Interviewer: The target is a type VI secretion system domain-containing protein from Gammaproteobacteria.

Its sequence is: INQSVLDDMSVWQDEPVSAASGADNDILALEPEALEKADTDGLDAALHWIQTRPGTESTKEKWLLRLLMARVAEQKGKNDLALYLLRELDDAAGSITLTQWIPALLFESKSRRLRLLRMKATRSESEKLRLQPEMDQLLAGLIALDPAS

The starting minibinder is: VSDEALALLDEEEKAFIWELADEFLDAIDNGDFYNAEEKEAAFRRFRRAFRRFLRRRRRRRRRR

Predicted starting complex, target first:
């Protein structure tokens, strides 16, 4: 019994510990390395590298990895991909609302999505009209993350 | 709650929120926040600025 538990712990201990500080900072702290990977091997390789990080099993960790992917995609000018990833984050966060989970990070993800939509909306009047409902929904969401009301 | 907030926003109020959100993102991207606590504090500053703006705007919009 002790040996079986120790073997499981040994397997966990043998995997590299990717965290040196707070849990959400550990994943987001990968950003410089991910950007370097994108510069060297291309954005697709960097995103794959992020998606396959070991030790990222929790719903929160997967959410943070997708936020990191969106940051990297935005930094590399792939705004449509960043928007797709940020939309997926909103869907994934639906069960963790108003959120004691990560309020400033949810605020960031919605703010980044809004910024990208506003940039896209300035390119043409037809895009502005098409995107207006999503931008309005994001504005409402940003206000809902403000509990001081 | 979010539906009520959206119902109260006109175009000037929306523009104000856009500007505050951009300011928050610029601070994140520039590395102005050392940790999650500083990010949360900036988030509260954002909320305070928004409440102050709404209070002034509601005074101007009253029609009695």
């Amino acid at each position: 019994i002790n040996q079986s538990v120790l073997d499981d712990m040994s397997v966990w201990q043998d995997e590299p510990v990717s965290a040196a500080s707070g849990a959400d900072n550990d994943i987001l702290a990968l950003e410089p390395e991910a950007l370097e990977k994108a510069d060297t091997d291309g954005l697709d390789a960097a995103l794959h590298w992020i998606q396959t990080r070991p030790g990222t099993e929790s719903t929160k960790e997967k959410w943070l990895l997708r936020l990191l992917m969106a940051r990297v995609a935005e930094q590399k000018g792939k705004n449509d991909l960043a928007l797709y990833l940020l939309r997926e984050l909103d869907d994934a966060a639906g069960s963790i609302t108003l959120t004691q989970w990560i309020p400033a990070l949810l605020f960031e993800s919605k703010s980044r999505r809004l910024r990208l939509l506003r940039m896209k909306a300035t390119r043409s009047e037809s895009e502005k009209l098409r995107l207006q409902p999503e931008m309005d929904q994001l504005l409402a969401g940003l206000i809902a993350l403000d509990p001081a009301s | 709650v979010s539906d009520e907030a959206l119902a109260l926003l006109d175009e000037e109020e929306k523009a104000f929120i856009w500007e505050l959100a951009d300011e928050f993102l610029d601070a994140i991207d520039n590395g102005d926040f050392y940790n999650a606590e500083e990010k949360e504090a900036a988030f509260r500053r954002f909320r305070r600025a928004f409440r102050r703006f709404l209070r002034r705007r509601r005074r101007r919009r009253r029609r009695r």

Designer: All structures and effects on binding here are a prediction model's presumably reasonable guesses, not measurements.

Interviewer: The first design mutates the binder with Phe24→Gln + Leu25→Asn. These helix 2 residues together cover target Phe107, Glu108, Ser111, Arg112 and Arg115. What happens?

Designer: Predicted binding is much weaker, with no reliable placement of the binder. Making both residues polar probably removes too much hydrophobic packing. The start remains the current lead.

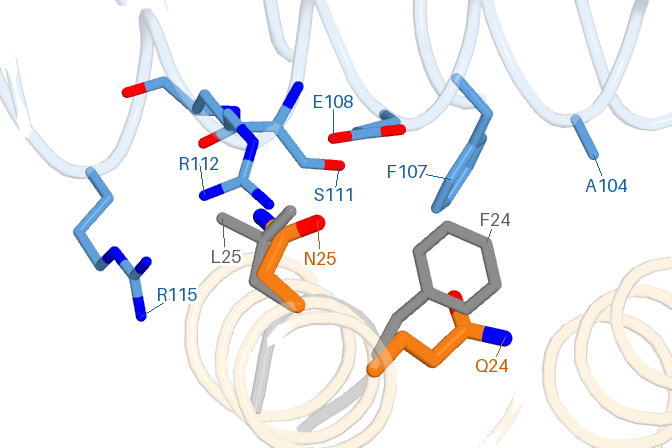
Phe24→Gln + Leu25→Asn overlaid on the earlier pose, with old side chains gray, new ones orange and target residues, including Phe107 and Arg112, blue. Each close-up shows one of several predicted models, with close polar atoms joined by dashes; the text follows the consensus of the predictions, so the two can differ.

Interviewer: What about Trp18→Tyr + Ala36→Leu? The helix 2 tryptophan lies against target Leu114, Arg118 and Leu139, while the helix 3 alanine has no stable partner.

Designer: This gives much stronger predicted binding and becomes the current lead. The tyrosine keeps those contacts, the leucine reaches target Asn25 and Leu105, and the binder shifts. The leucine's added packing may explain the gain, though neither mutation is isolated.

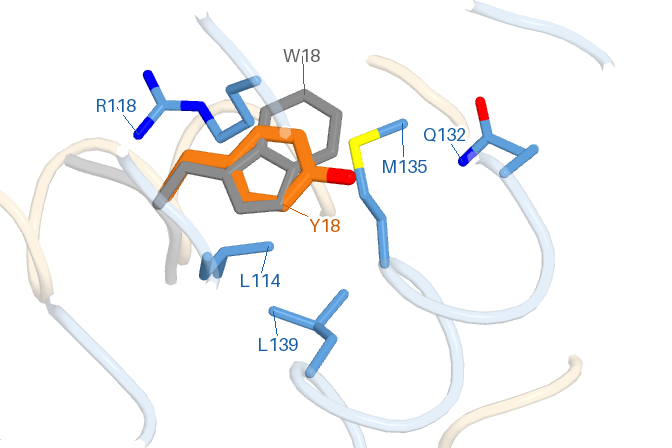
Trp18→Tyr beside target Leu114, Arg118 and Leu139.

Interviewer: Next is Leu25→Glu + Phe33→Arg. The leucine meets target Ser111, Arg112 and Arg115; the loop phenylalanine meets target Leu28, Glu31, Leu67, Leu68 and Arg71.

Designer: Predicted binding is about the same, so the current lead stays. The glutamate forms salt bridges with target Arg112 and Arg115. The arginine pairs with target Glu31 but sits near positively charged Arg71. New charge pairs may offset lost hydrophobic packing.

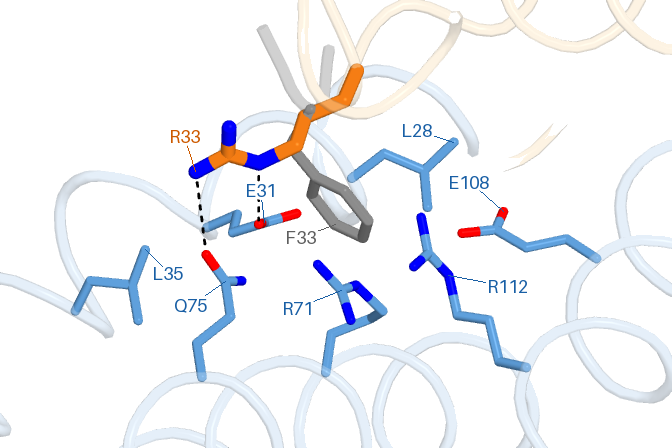
Phe33→Arg near target Glu31, Arg71 and Gln75.

Interviewer: And Ala21→Pro + Phe50→Met? The helix 2 alanine grazes target Ser111 and Leu142, and the helix 3 phenylalanine rests on target Ile143.

Designer: Binding is predicted to be far weaker, and no trustworthy pose emerges. Proline lacks the backbone hydrogen a helix needs, so it may disrupt helix 2.

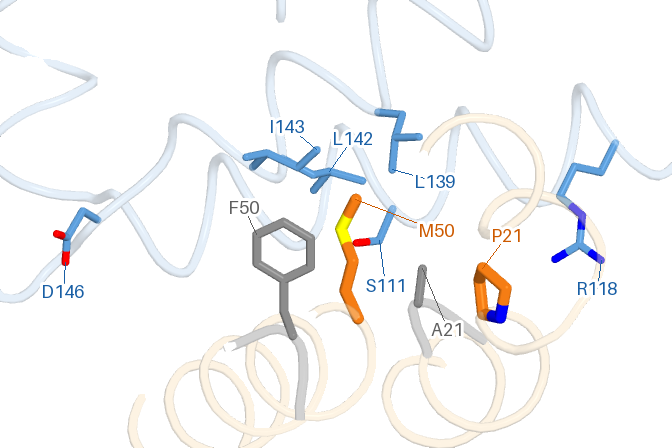
Ala21→Pro + Phe50→Met with target Ser111, Leu142 and Ile143.

Interviewer: Tyr18→Trp + Phe33→Gly changes the residues facing target Leu114 and Leu67, respectively. How does it fare?

Designer: It has weaker predicted binding. The pose moves, and tryptophan keeps the tyrosine's partners while glycine holds none, which suggests the missing loop ring is the cost.

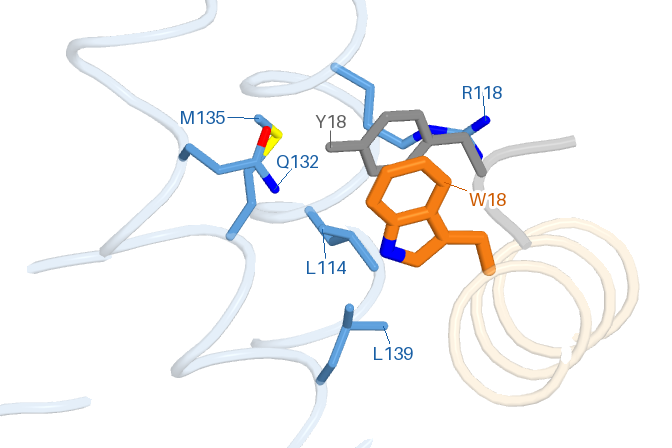
Tyr18→Trp beside target Leu114, Arg118 and Leu139.

Interviewer: Take Leu25→Ser + Phe33→Gln + Phe46→Pro + Arg47→Pro. In order, the originals touch target residues including Arg112, Leu67, Phe107 and Asp146.

Designer: Predicted binding becomes much weaker, without a dependable pose. Adjacent prolines could break helix 3, compounding the loss of hydrophobic side chains.

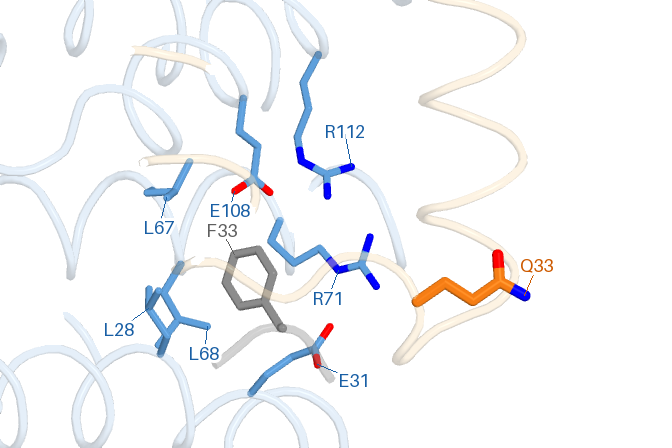
Phe33→Gln overlaid on the earlier pose, near target Leu28, Leu67 and Leu68.

Interviewer: How about Tyr18→Arg + Ile28→Lys + Phe33→Tyr + Tyr34→His? The first two touch target Arg118 and Glu108, respectively, and both loop rings touch target Leu28.

Designer: Far weaker binding is predicted. The new arginine sits near target Arg118 and the lysine near target Arg71, while both loop residues disengage. Charge repulsion and lost packing probably combine.

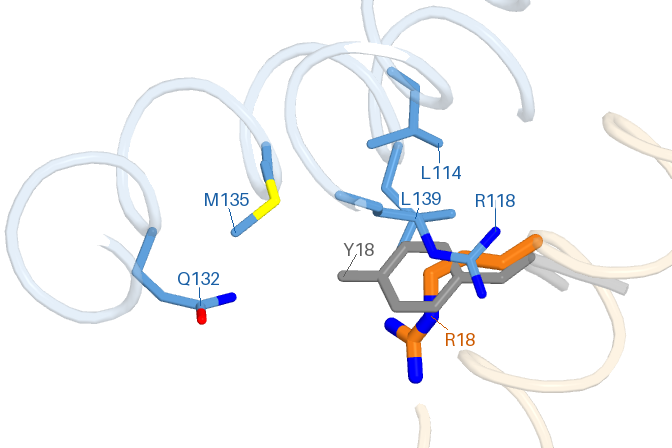
Tyr18→Arg with target Leu114, Arg118 and Leu139.

Interviewer: Leu6→Arg + Phe50→Lys replaces two contacts with target Ile143, from helices 1 and 3. What follows?

Designer: Predicted binding weakens. The lysine keeps its contact and adds a salt bridge to target Asp146, but the arginine finds no lasting partner. This patch may prefer hydrophobic cover.

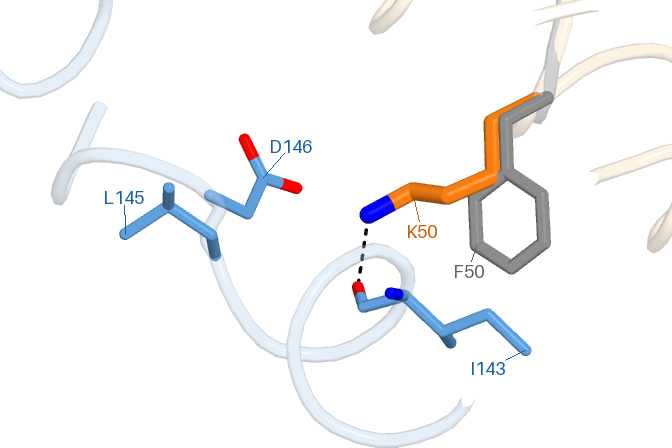
Phe50→Lys beside target Ile143, Leu145 and Asp146.

Interviewer: Consider Asp3→Met + Leu9→Trp + Phe33→Met + Phe43→Ile. The first two make little contact, the loop ring covers target Leu67, and the helix 3 ring spans target Pro103, Ala104, Phe107, Leu145 and Pro147.

Designer: The prediction is weaker binding. Binder Met3 reaches target Asp136 and Gln137, but binder Met33 disengages and the isoleucine misses target Pro103 and Leu145. Losing the rings seems to outweigh the additions.

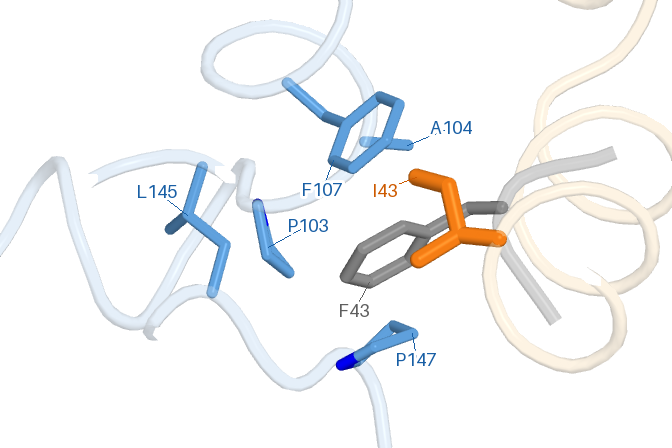
Phe43→Ile among target Pro103, Phe107 and Leu145.

Interviewer: What of Leu6→Ile + Tyr18→Val + Asp22→Trp + Phe50→Pro? The leucine and phenylalanine touch target Ile143, while the tyrosine lies against target Arg118 and the aspartate pairs with it.

Designer: Predicted binding ends up much weaker. Tryptophan covers target Leu114, Arg115 and Arg118, but the salt bridge disappears, valine hardly reaches the target and proline loses contact. Helix distortion may contribute too.

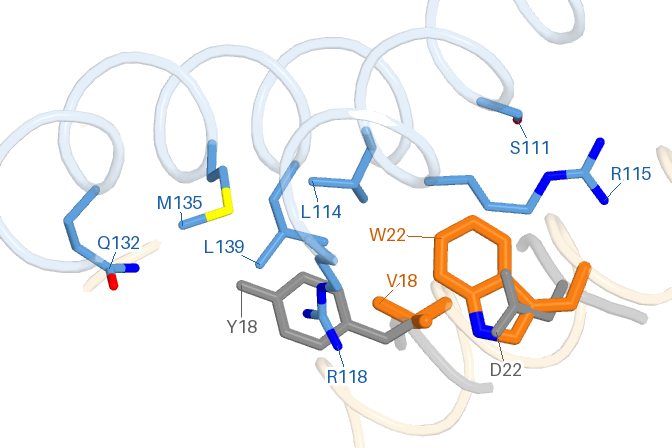
Tyr18→Val + Asp22→Trp near target Leu114, Arg115 and Arg118.

Interviewer: Leu25→Tyr + Phe43→Met alters the residues against target Arg112 and Phe107, respectively. Does it matter?

Designer: Predicted binding is essentially unchanged, and the current lead stays. Tyrosine lies along target Arg112 and Arg115 and hydrogen-bonds to target Glu74, while methionine retains most of the phenylalanine's partners. Both seem adequate substitutes.

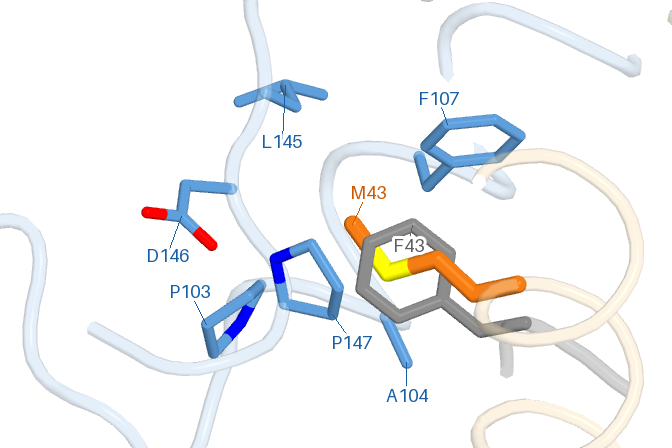
Phe43→Met among target Pro103, Ala104 and Phe107.

Interviewer: Now Leu6→Val + Ala21→Leu + Ile28→Val + Arg51→Ser. In order, the originals touch target Ile143, skim Ser111 and Leu142, contact Glu108 and pair with Asp146.

Designer: Predicted binding is stronger, making this the current lead. Binder Leu21 reaches target Phe107 and Leu142, and binder Val6 meets target Ala140, while the other two make little contact. Binder Tyr34 also gains a backbone hydrogen bond to target Asn25. The leucine plausibly fills a hydrophobic gap, but the credit cannot be divided.

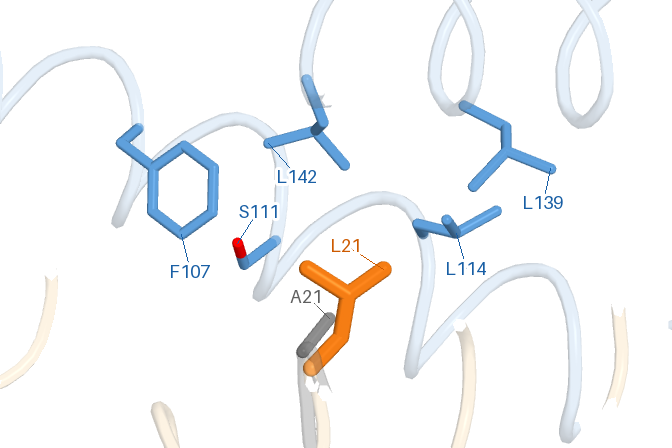
Ala21→Leu with target Phe107, Ser111 and Leu142.

Interviewer: And Leu9→Ile + Phe33→Leu + Tyr34→Glu + Arg47→Lys? The loop leucine has no regular partner, both rings meet target Leu28, and the arginine pairs with target Asp146.

Designer: That weakens predicted binding. Isoleucine reaches target Leu139, but both ring replacements disengage. Lysine keeps the hydrogen bonds to the target backbone without the salt bridge. The loop's lost grip probably matters.

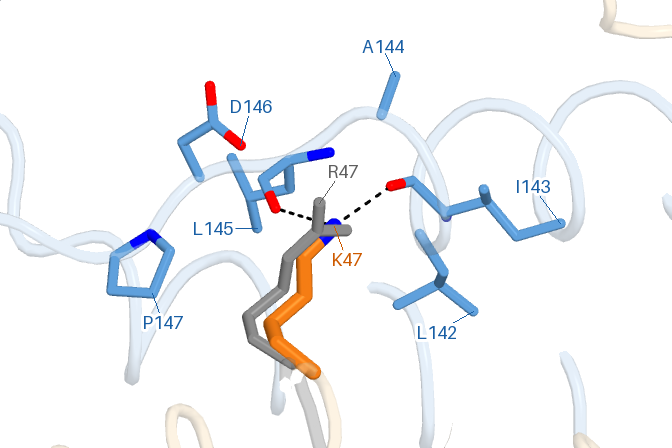
Arg47→Lys near target Ile143, Leu145 and Asp146.

Interviewer: What does Leu21→Asp + Phe33→Tyr + Glu37→Gln + Phe46→Tyr do? Binder Leu21 and Phe46 share target Phe107, the loop ring covers target Leu67, and the glutamate brushes target Ala23.

Designer: It makes predicted binding far weaker. Aspartate hydrogen-bonds to target Ser111, while the other three hold no stable contacts. Placing a charge in a hydrophobic gap is likely costly.

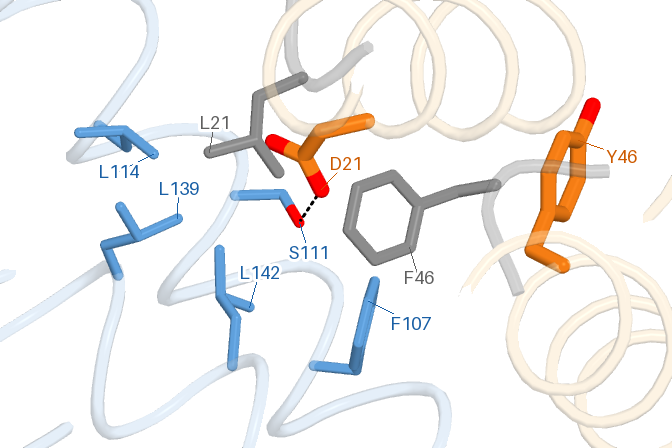
Leu21→Asp + Phe46→Tyr with target Phe107, Ser111 and Leu142.

Interviewer: Then Phe24→Trp + Leu36→His. The phenylalanine touches target Phe107, Glu108 and Ser111; the leucine touches target Ala23, Asn25, Ile102 and Leu105.

Designer: Here predicted binding is much weaker. The binder shifts, tryptophan keeps target Phe107 and Glu108, and histidine holds none of the leucine's partners. Added bulk, a lost hydrophobic anchor or both could be responsible.

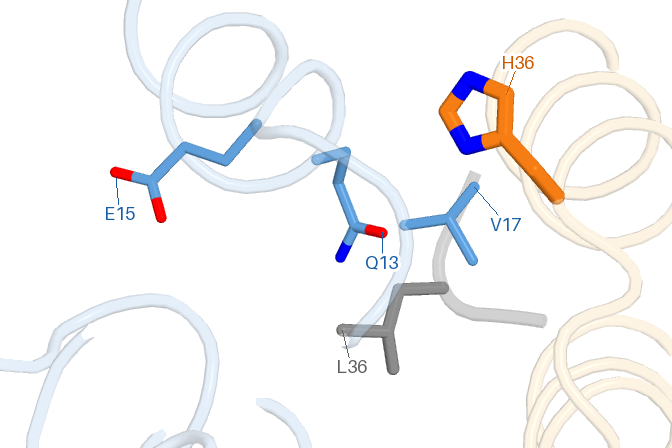
Leu36→His with target Gln13, Glu15 and Val17, the old binder overlaid on the new pose.

Interviewer: How does Asp29→Pro + Phe33→Tyr + Tyr34→His + Phe50→Tyr compare? The helix 2 aspartate pairs with target Arg71, Arg112 and Arg115, the loop rings meet target Leu28, and the other ring meets target Ile143.

Designer: Weaker binding is predicted. The new tyrosines still reach target Leu28 and Ile143, but histidine makes only glancing contact. Proline trades the salt bridges for a backbone hydrogen bond to target Arg71, probably a poor exchange.

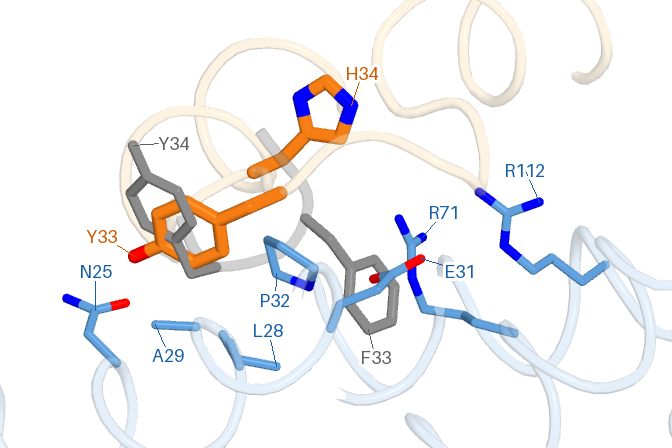
Phe33→Tyr + Tyr34→His near target Leu28, Ala29 and Pro32.

Interviewer: In Tyr18→Met + Phe46→Leu, the first ring covers target Leu114, Arg118 and Leu139, and the second covers target Phe107. What is the result?

Designer: Predicted binding is far weaker. Both replacements keep those partners, so their contacts don't explain it. The pose shifts, suggesting that ring shape may help seat the binder.

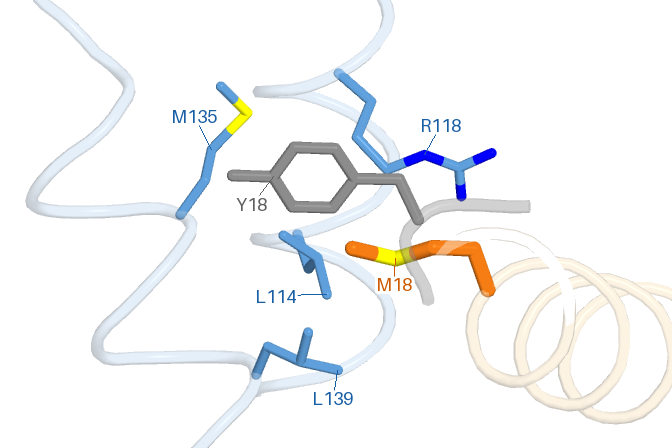
Tyr18→Met beside target Leu114, Arg118 and Leu139.

Interviewer: What about Leu25→Tyr + Asp29→Gln + Phe33→Val + Arg44→Phe? The first two engage target Arg112 and Arg115, the ring meets target Leu67, and the helix 3 arginine touches target Pro147.

Designer: Much weaker predicted binding results. Tyrosine and phenylalanine keep similar packing, but glutamate offers hydrogen bonds instead of salt bridges, and valine reaches only target Glu31. The lost charge and ring are the likelier causes.

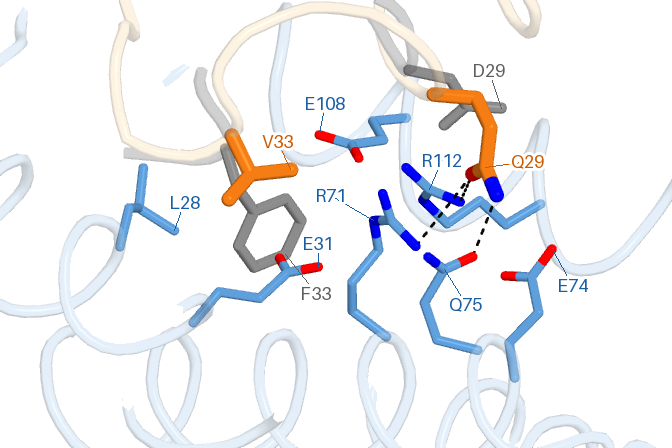
Asp29→Gln + Phe33→Val near target Glu31, Arg71 and Arg112.

Interviewer: And Phe33→Val + Phe43→Tyr, replacing the rings against target Leu67 and Phe107, respectively?

Designer: Binding is predicted to be weaker. Valine disengages, and tyrosine retains only target Ala104 and Phe107, so reduced packing at either site could explain it.

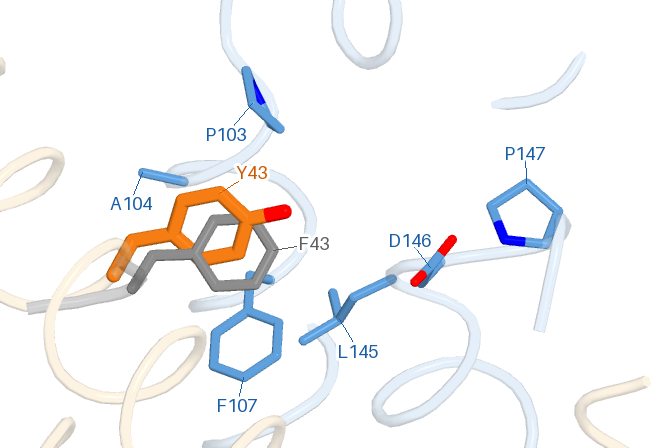
Phe43→Tyr among target Ala104, Phe107 and Pro147.

Interviewer: Which design is best overall?

Designer: The current lead, which combines Trp18→Tyr + Ala36→Leu with Leu6→Val + Ala21→Leu + Ile28→Val + Arg51→Ser. Its predicted binding is much stronger than the start's, and its interface is confidently modelled.

Its sequence is: VSDEAVALLDEEEKAFIYELLDEFLDAVDNGDFYNLEEKEAAFRRFRRAFSRFLRRRRRRRRRR

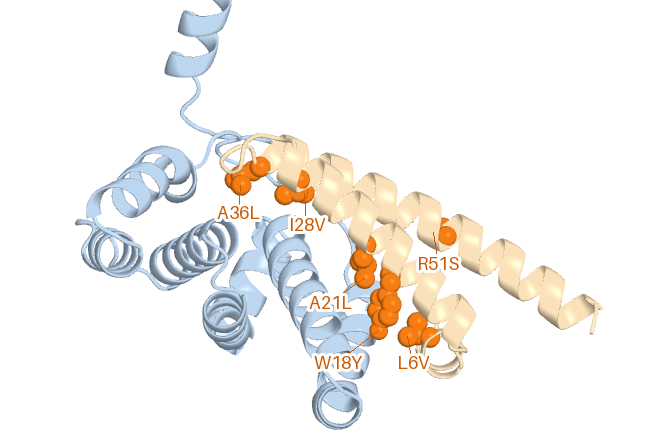
The final complex, with the target pale blue, the binder pale orange and side chains differing from the start as orange spheres.

Interviewer: What does this target want from a binder?

Designer: The predictions favor hydrophobic cover over target Phe107, Leu114, Leu139, Leu142 and Ile143, supplied by binder Leu21 and aromatic rings at binder positions 18, 24, 43, 46 and 50. Binder Phe33, Tyr34 and Leu36 extend that grip toward target Asn25, Leu28, Leu67 and Leu105.

They also favor complementary charges: acids at binder positions 22 and 29 facing the target's arginines, and bases at binder positions 14, 39 and 47 facing target Asp136, Glu108 and Asp146. There is some latitude where replacements keep contact, as with Leu25→Glu + Phe33→Arg or Leu25→Tyr + Phe43→Met.

Because the mutations come in groups, preferences at single positions remain inferences. Taken together, the predictions argue against prolines in the binder's helices, a charge at its position 21, positive charges at its positions 18 and 28, and giving up its loop rings without replacing their contacts.